User: A phenylalanine stands out among the acidic side chains on one helix of my target, a Streptomyces phosphopantetheine-binding protein.

Target: MTDQQSSHNADGLYGRLIRLLGRRYHLETAQLTPDATFADLGLDSLAVEELLFIMPDVFGITTDEIPERGMTLGQLADWLRERGARS

Starting minibinder: SKDEEAERKGFLIGYKYFKKWDKAIDELPEEEAVKELEKLFDEAEPELDKAFKGTKAEEANKKWLEKMKKRQIARAKFGPPVYLIARILNLV

Predicted complex (target, then binder):
Amino acid sequence: MTDQQSSHNADGLYGRLIRLLGRRYHLETAQLTPDATFADLGLDSLAVEELLFIMPDVFGITTDEIPERGMTLGQLADWLRERGARS
Amino acid sequence: SKDEEAERKGFLIGYKYFKKWDKAIDELPEEEAVKELEKLFDEAEPELDKAFKGTKAEEANKKWLEKMKKRQIARAKFGPPVYLIARILNLV
Repeated sequence: MTDQQSSHNADGLYGRLIRLLGRRYHLETAQLTPDATFADLGLDSLAVEELLFIMPDVFGITTDEIPERGMTLGQLADWLRERGARS
Repeated sequence: SKDEEAERKGFLIGYKYFKKWDKAIDELPEEEAVKELEKLFDEAEPELDKAFKGTKAEEANKKWLEKMKKRQIARAKFGPPVYLIARILNLV
């Protein structure tokens, strides 16, 4: 149970992340791959800033650190998990 | 450092106000949302100015706030397609 949950934590957080992006920015699921960056998705710098403002409430984290803007979606999900994000 | 602390404070201020901007756009008719956004940006400006004064990002913060205000007013008037329009025109 615990090992199985650990191996799927990124999938859960990743799933929430891509659903957030798809809903807010009307992106197709095919675009939302773990290797994609925000630039690959066509999001401008202000859209990225907006995402960074909503992530703490969406993922239940408290942080005054800002993730790197060049992260892939997979890396961002890992970054969130390291900060105690809820899936 | 002073610059890192300013970025941290600026993020927290932006976080607080972005929730209010989102709420105004989601809950108010267009004309009322624009008026509320103008009020909220007037409130945010001195908080951000204080956080960034004397730091490397002082002028960048002022430019960011101007751009963000225009973006949120545009979102209130025209809706979410602003990002899609920018993508289609290859401006990002």

How do they meet?

Model: That phenylalanine, target F53, lies against binder F11, Y15, F18 and W64. Nearby, target E50 pairs with binder R71 and Q72. Every structure here, and every gain, loss or tie, is computed rather than measured.

User: My changes are all in the binder, each mutant built on the incumbent, the best design so far. K19 and D22 form salt bridges with target D57 and R24. Is K19I/D22A worth it?

Model: Probably not; binding is predicted to fall. No reliable pose emerges, perhaps because both charge pairs disappear together.

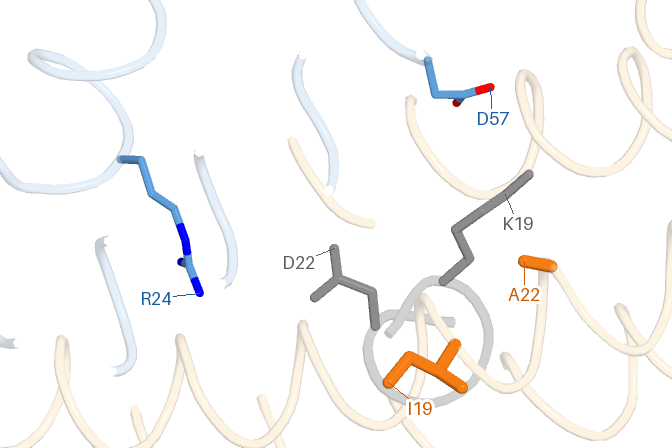
K19I/D22A near target R24 and D57, with old side chains gray, new ones orange and target residues blue. Dashes in these pictures mark polar contacts in a single prediction; a bond that most other predictions lack is treated as absent in the text.

User: Y15 rests on target F53 and P56 and hydrogen-bonds to D57; binder A57 has no steady partner. Claim: Y15F/A57V binds better. Agree?

Model: Disagree; it is predicted to bind worse, with an uncertain pose. Phenylalanine lacks the hydroxyl for that hydrogen bond, though A57V may contribute.

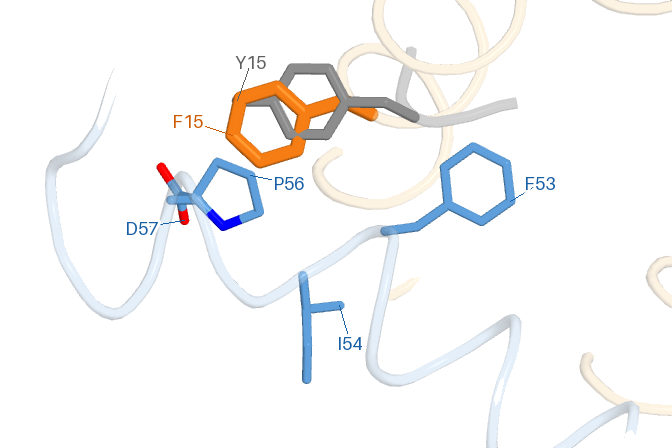
Y15F beside target F53, P56 and D57.

User: R8 grazes target D64, and F11 packs against L52, F53 and I66. Tell me if R8A/F11D compromises binding.

Model: Yes, predicted binding suffers, and the placement is unclear. A carboxylate probably suits that greasy patch poorly.

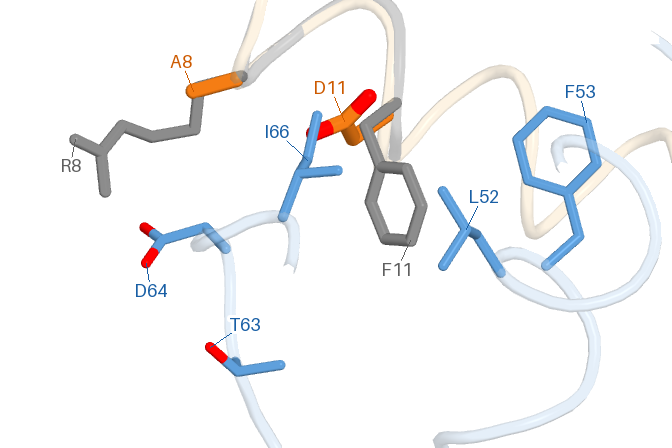
R8A/F11D overlaid on the earlier pose, near target L52, F53, D64 and I66.

User: F11S/V92Y changes that same ring, plus V92, which has no lasting contact. Does it hold on as well?

Model: No, it is expected to hold less well, with no dependable pose. Both mutants lacking the ring lose ground, suggesting this patch needs nonpolar bulk, though neither isolates F11.

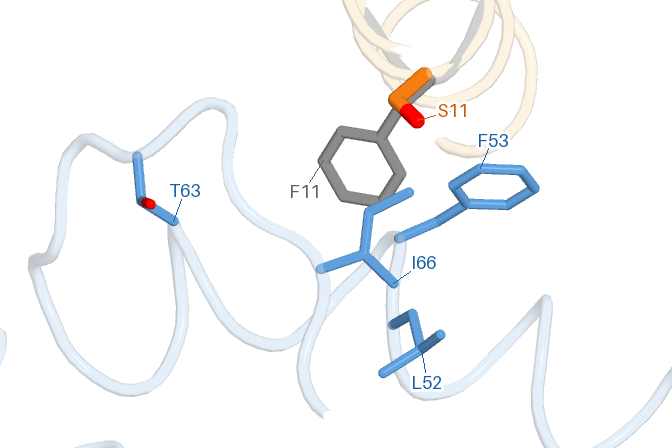
F11S overlaid on the earlier pose, by target L52, F53 and I66.

User: Loop residue A86 makes no steady target contact. True or false: A86P boosts affinity.

Model: True, predicted affinity rises sharply, and this becomes the incumbent. P86 only brushes target D40, while binder L12 gains packing against T63. Those contacts hardly explain so large a gain; proline may stiffen the loop in a useful shape.

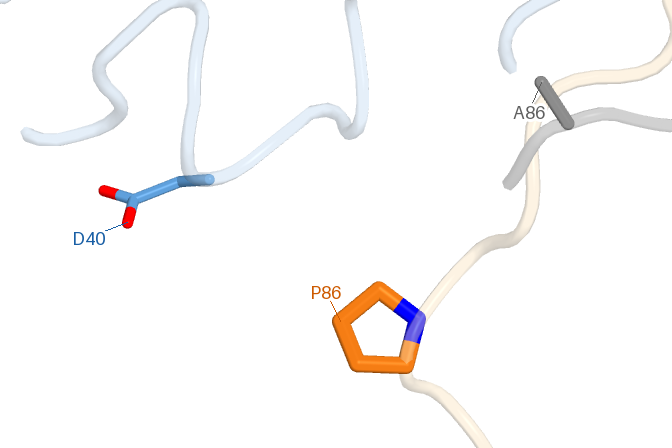
A86P near target D40, with the old binder overlaid on the new pose.

User: G14 lightly touches target F53, as R87 does Q31. Is G14A/R87Q worthwhile?

Model: Probably not; a steep drop is predicted, without a clear pose. Even a methyl group might crowd F53, but the two changes cannot be separated.

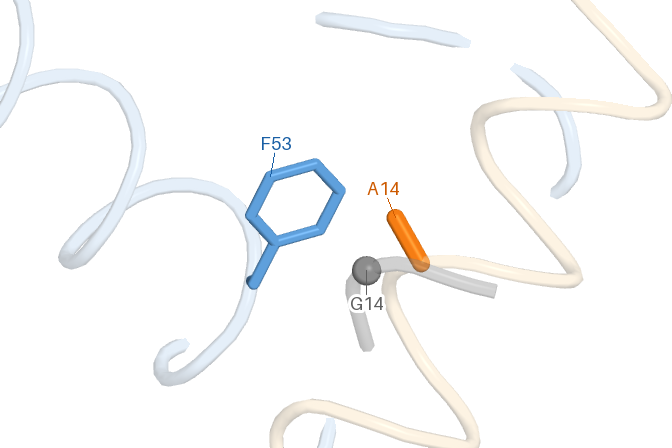
G14A beside target F53.

User: L84 skims target L41, and R87 skims Q31. Claim: L84S/R87F beats the incumbent.

Model: Disagree; the prediction is about equal, so the incumbent stays. S84 hydrogen-bonds to target Q31 and F87 grazes E28, apparently exchanging one set of marginal contacts for another.

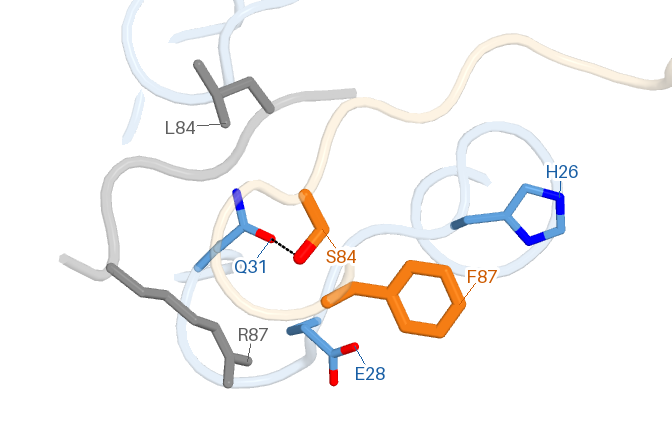
L84S/R87F near target H26, E28 and Q31, with the old binder overlaid on the new pose.

User: R75 sits near target R24, a like charge, and L84 skims L41. Does R75K/L84S compromise binding?

Model: It doesn't; predicted binding strengthens, and both changes carry forward. K75 remains near R24 but forms a salt bridge with target E50, which binder M68 now packs against too. S84 just brushes Q31 and L41. The bridge is a plausible cause, though lysine is not tested alone.

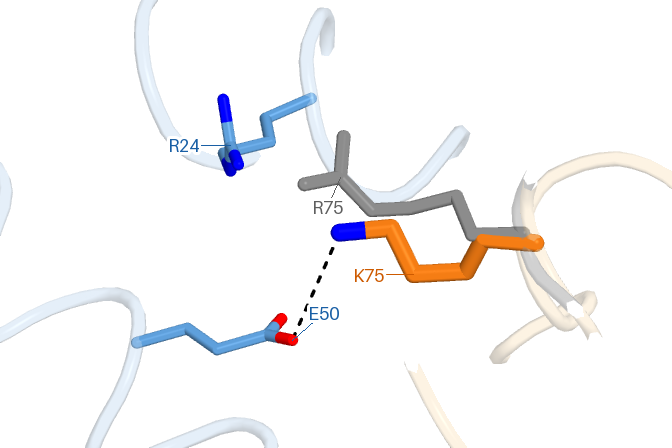
R75K near target R24 and E50.

User: Neither E7 nor R87 has a steady partner now. Does E7A/R87F hold on as well?

Model: No, the modelled hold is far weaker and the pose unresolved. Contacts do not explain this, particularly as R87F was tolerated in an earlier pairing.

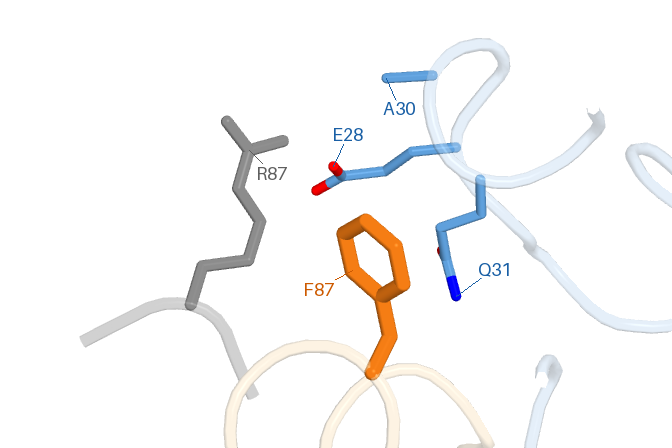
R87F overlaid on the earlier pose, near target E28, A30 and Q31.

User: W64 lies against target E49 and F53. True or false: W64Q raises affinity.

Model: False; computed affinity stays level, and tryptophan is kept. Q64 hydrogen-bonds to E49, and binder F11, K67 and M68 gain packing, while F18 and D22 lose target R24. These shifts may cancel out.

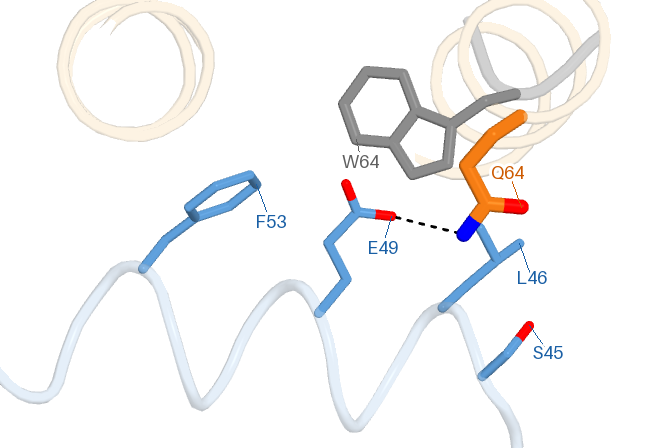
W64Q near target L46, E49 and F53.

User: F11 currently touches target L52, F53, T63 and I66. Is F11W worth making?

Model: Probably not; weaker binding is predicted. W11 keeps L52, F53 and I66 but loses T63, and binder M68 leaves E50. With the aspartate and serine mutants, this suggests the patch favors phenylalanine's size as well as its greasiness.

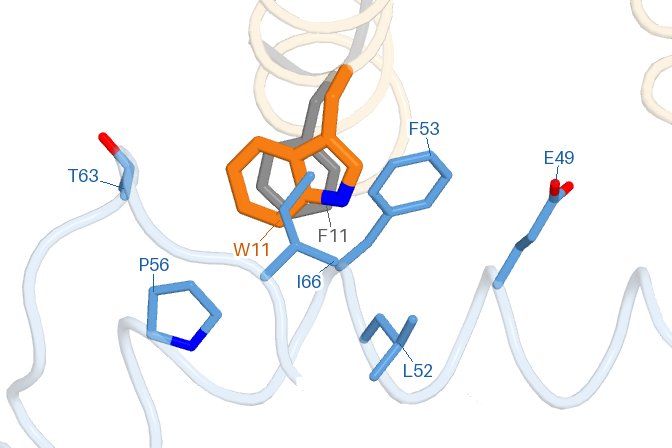
F11W among target L52, F53, T63 and I66.

User: K75 bridges to target E50 near R24, and P80 grazes H26. Claim: K75R/P80Y is the better binder.

Model: Disagree; it is predicted to be much worse. Y80 hydrogen-bonds to target R24 and E50, but the pose shifts and R75 scarcely reaches E50. Binder K19 loses its bridge to D57, and F18 and Y83 lose packing. The new bonds seem to come at the expense of the wider fit.

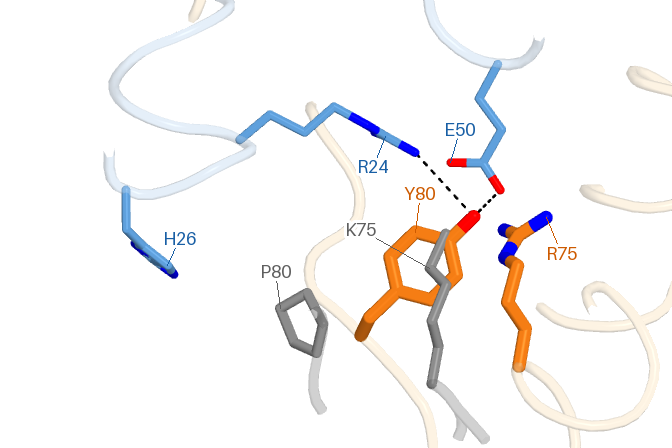
K75R/P80Y near target R24, H26 and E50.

User: G14 sits just against target F53, and Q72 hydrogen-bonds to E50. Tell me if G14P/Q72R harms binding.

Model: Yes, severely in the prediction, which settles on no pose. Proline may distort the binder's first helix or crowd F53, and arginine may fit poorly at E50.

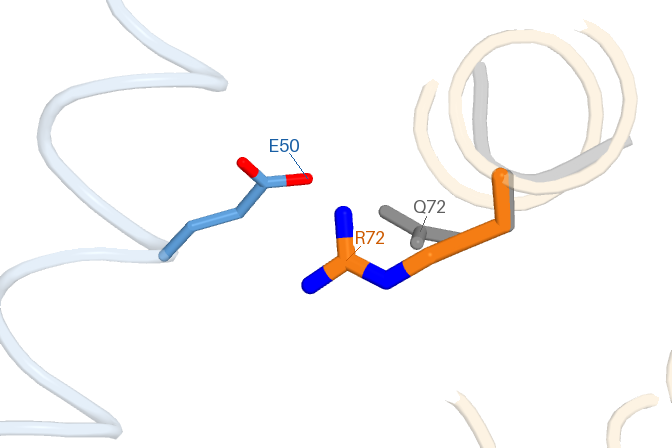
Q72R overlaid on the earlier pose, beside target E50.

User: L12 packs against target T63, and D22 pairs with R24. Does L12N/D22S hold on as well?

Model: Yes, and it is expected to hold even better, making it the incumbent. N12 hydrogen-bonds to T63, including its backbone. S22 has no steady partner, and binder F18, M68 and R71 shed some packing. An amide plausibly suits that polar target loop, though the credit belongs to the pair.

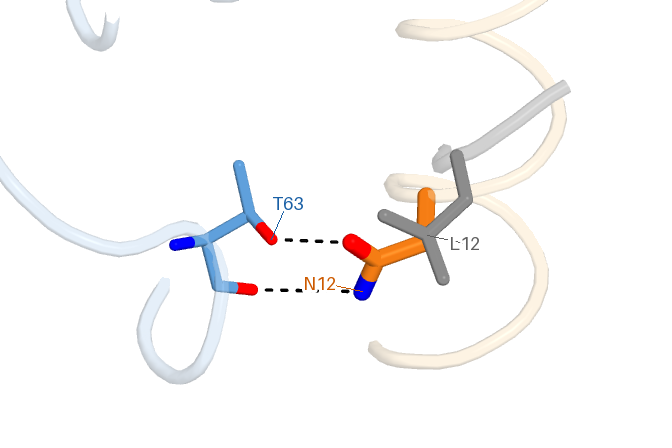
L12N beside target T63.

User: K67 brushes target L46, and Q72 bonds to E50. True or false: K67R/Q72K boosts affinity.

Model: False; predicted affinity plunges, leaving no trustworthy pose. Both mutants with a positive charge at 72 fare badly, perhaps because binder R71 and K75 already attend E50, but each carries another change.

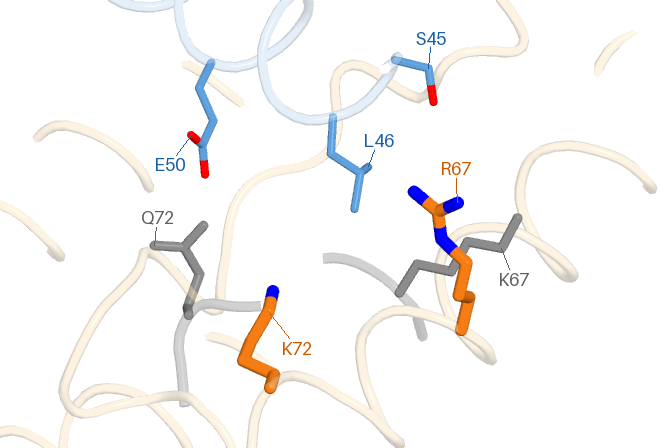
K67R/Q72K overlaid on the earlier pose, near target S45, L46 and E50.

User: F18 contacts target E50, F53 and I54; Y83 contacts Y25, L43 and A47. Is F18V/Y83F worth trying?

Model: Probably not; a large loss is predicted, and the placement is doubtful. Valine may leave a gap, or Y83's hydroxyl may matter.

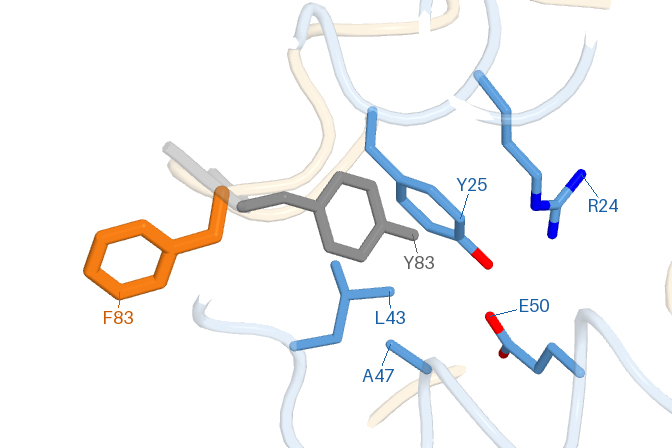
Y83F overlaid on the earlier pose, by target Y25, L43 and A47.

User: Claim: F18A alone, removing that ring from target E50, F53 and I54, improves binding.

Model: Disagree; modelled binding is far worse, with no convincing pose. This isolates F18, whose bulk probably fills a space that neither alanine nor valine can.

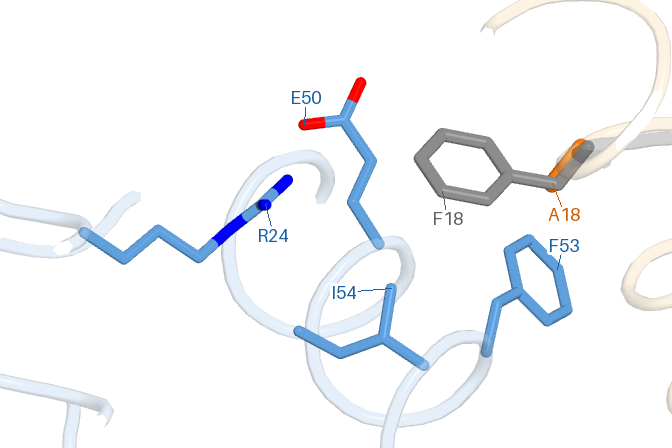
F18A overlaid on the earlier pose, near target E50, F53 and I54.

User: R71 forms salt bridges with target D44 and E50 and lies along L46. Does R71M compromise binding?

Model: Yes, predicted binding drops heavily, and the pose becomes uncertain. Methionine offers a long nonpolar chain but cannot pair with carboxylates, so the charged tip is likely essential.

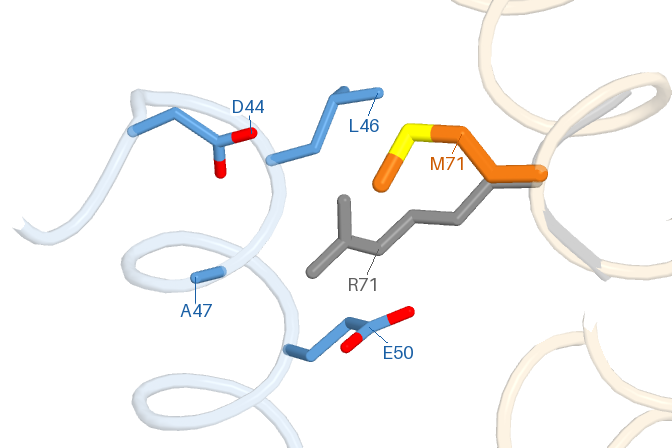
R71M overlaid on the earlier pose, near target D44, L46 and E50.

User: Which design comes out best?

Model: The one carrying L12N/D22S/R75K/L84S/A86P, with a confidently modelled interface and predicted binding far better than the start: SKDEEAERKGFNIGYKYFKKWSKAIDELPEEEAVKELEKLFDEAEPELDKAFKGTKAEEANKKWLEKMKKRQIAKAKFGPPVYSIPRILNLV

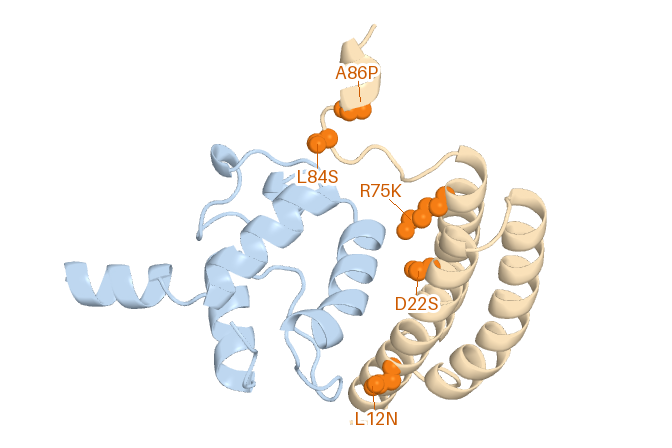
The final complex, with the target pale blue, the binder pale orange and side chains that differ from the start as orange spheres.

User: So what does this target want?

Model: The predictions favor phenylalanines at binder 11 and 18, covering target F53 and its nonpolar neighbors, and arginine at 71 bridging D44 and E50. Proline at binder 86 gives the clearest gain, despite little contact.

With less certainty, since the evidence comes from paired changes, they favor binder Q72 and K75 at target E50, Y15 and K19 at D57, N12 at T63, and Y83 against Y25, L43 and A47. Binder 64 accepts tryptophan or glutamine, and the salt bridge to target R24 appears dispensable.

They argue against shrinking binder F18, enlarging F11 or neutralizing R71. More tentatively, they disfavor a small polar residue at 11, replacing G14, a positive charge at 72 and a bulky ring at 80.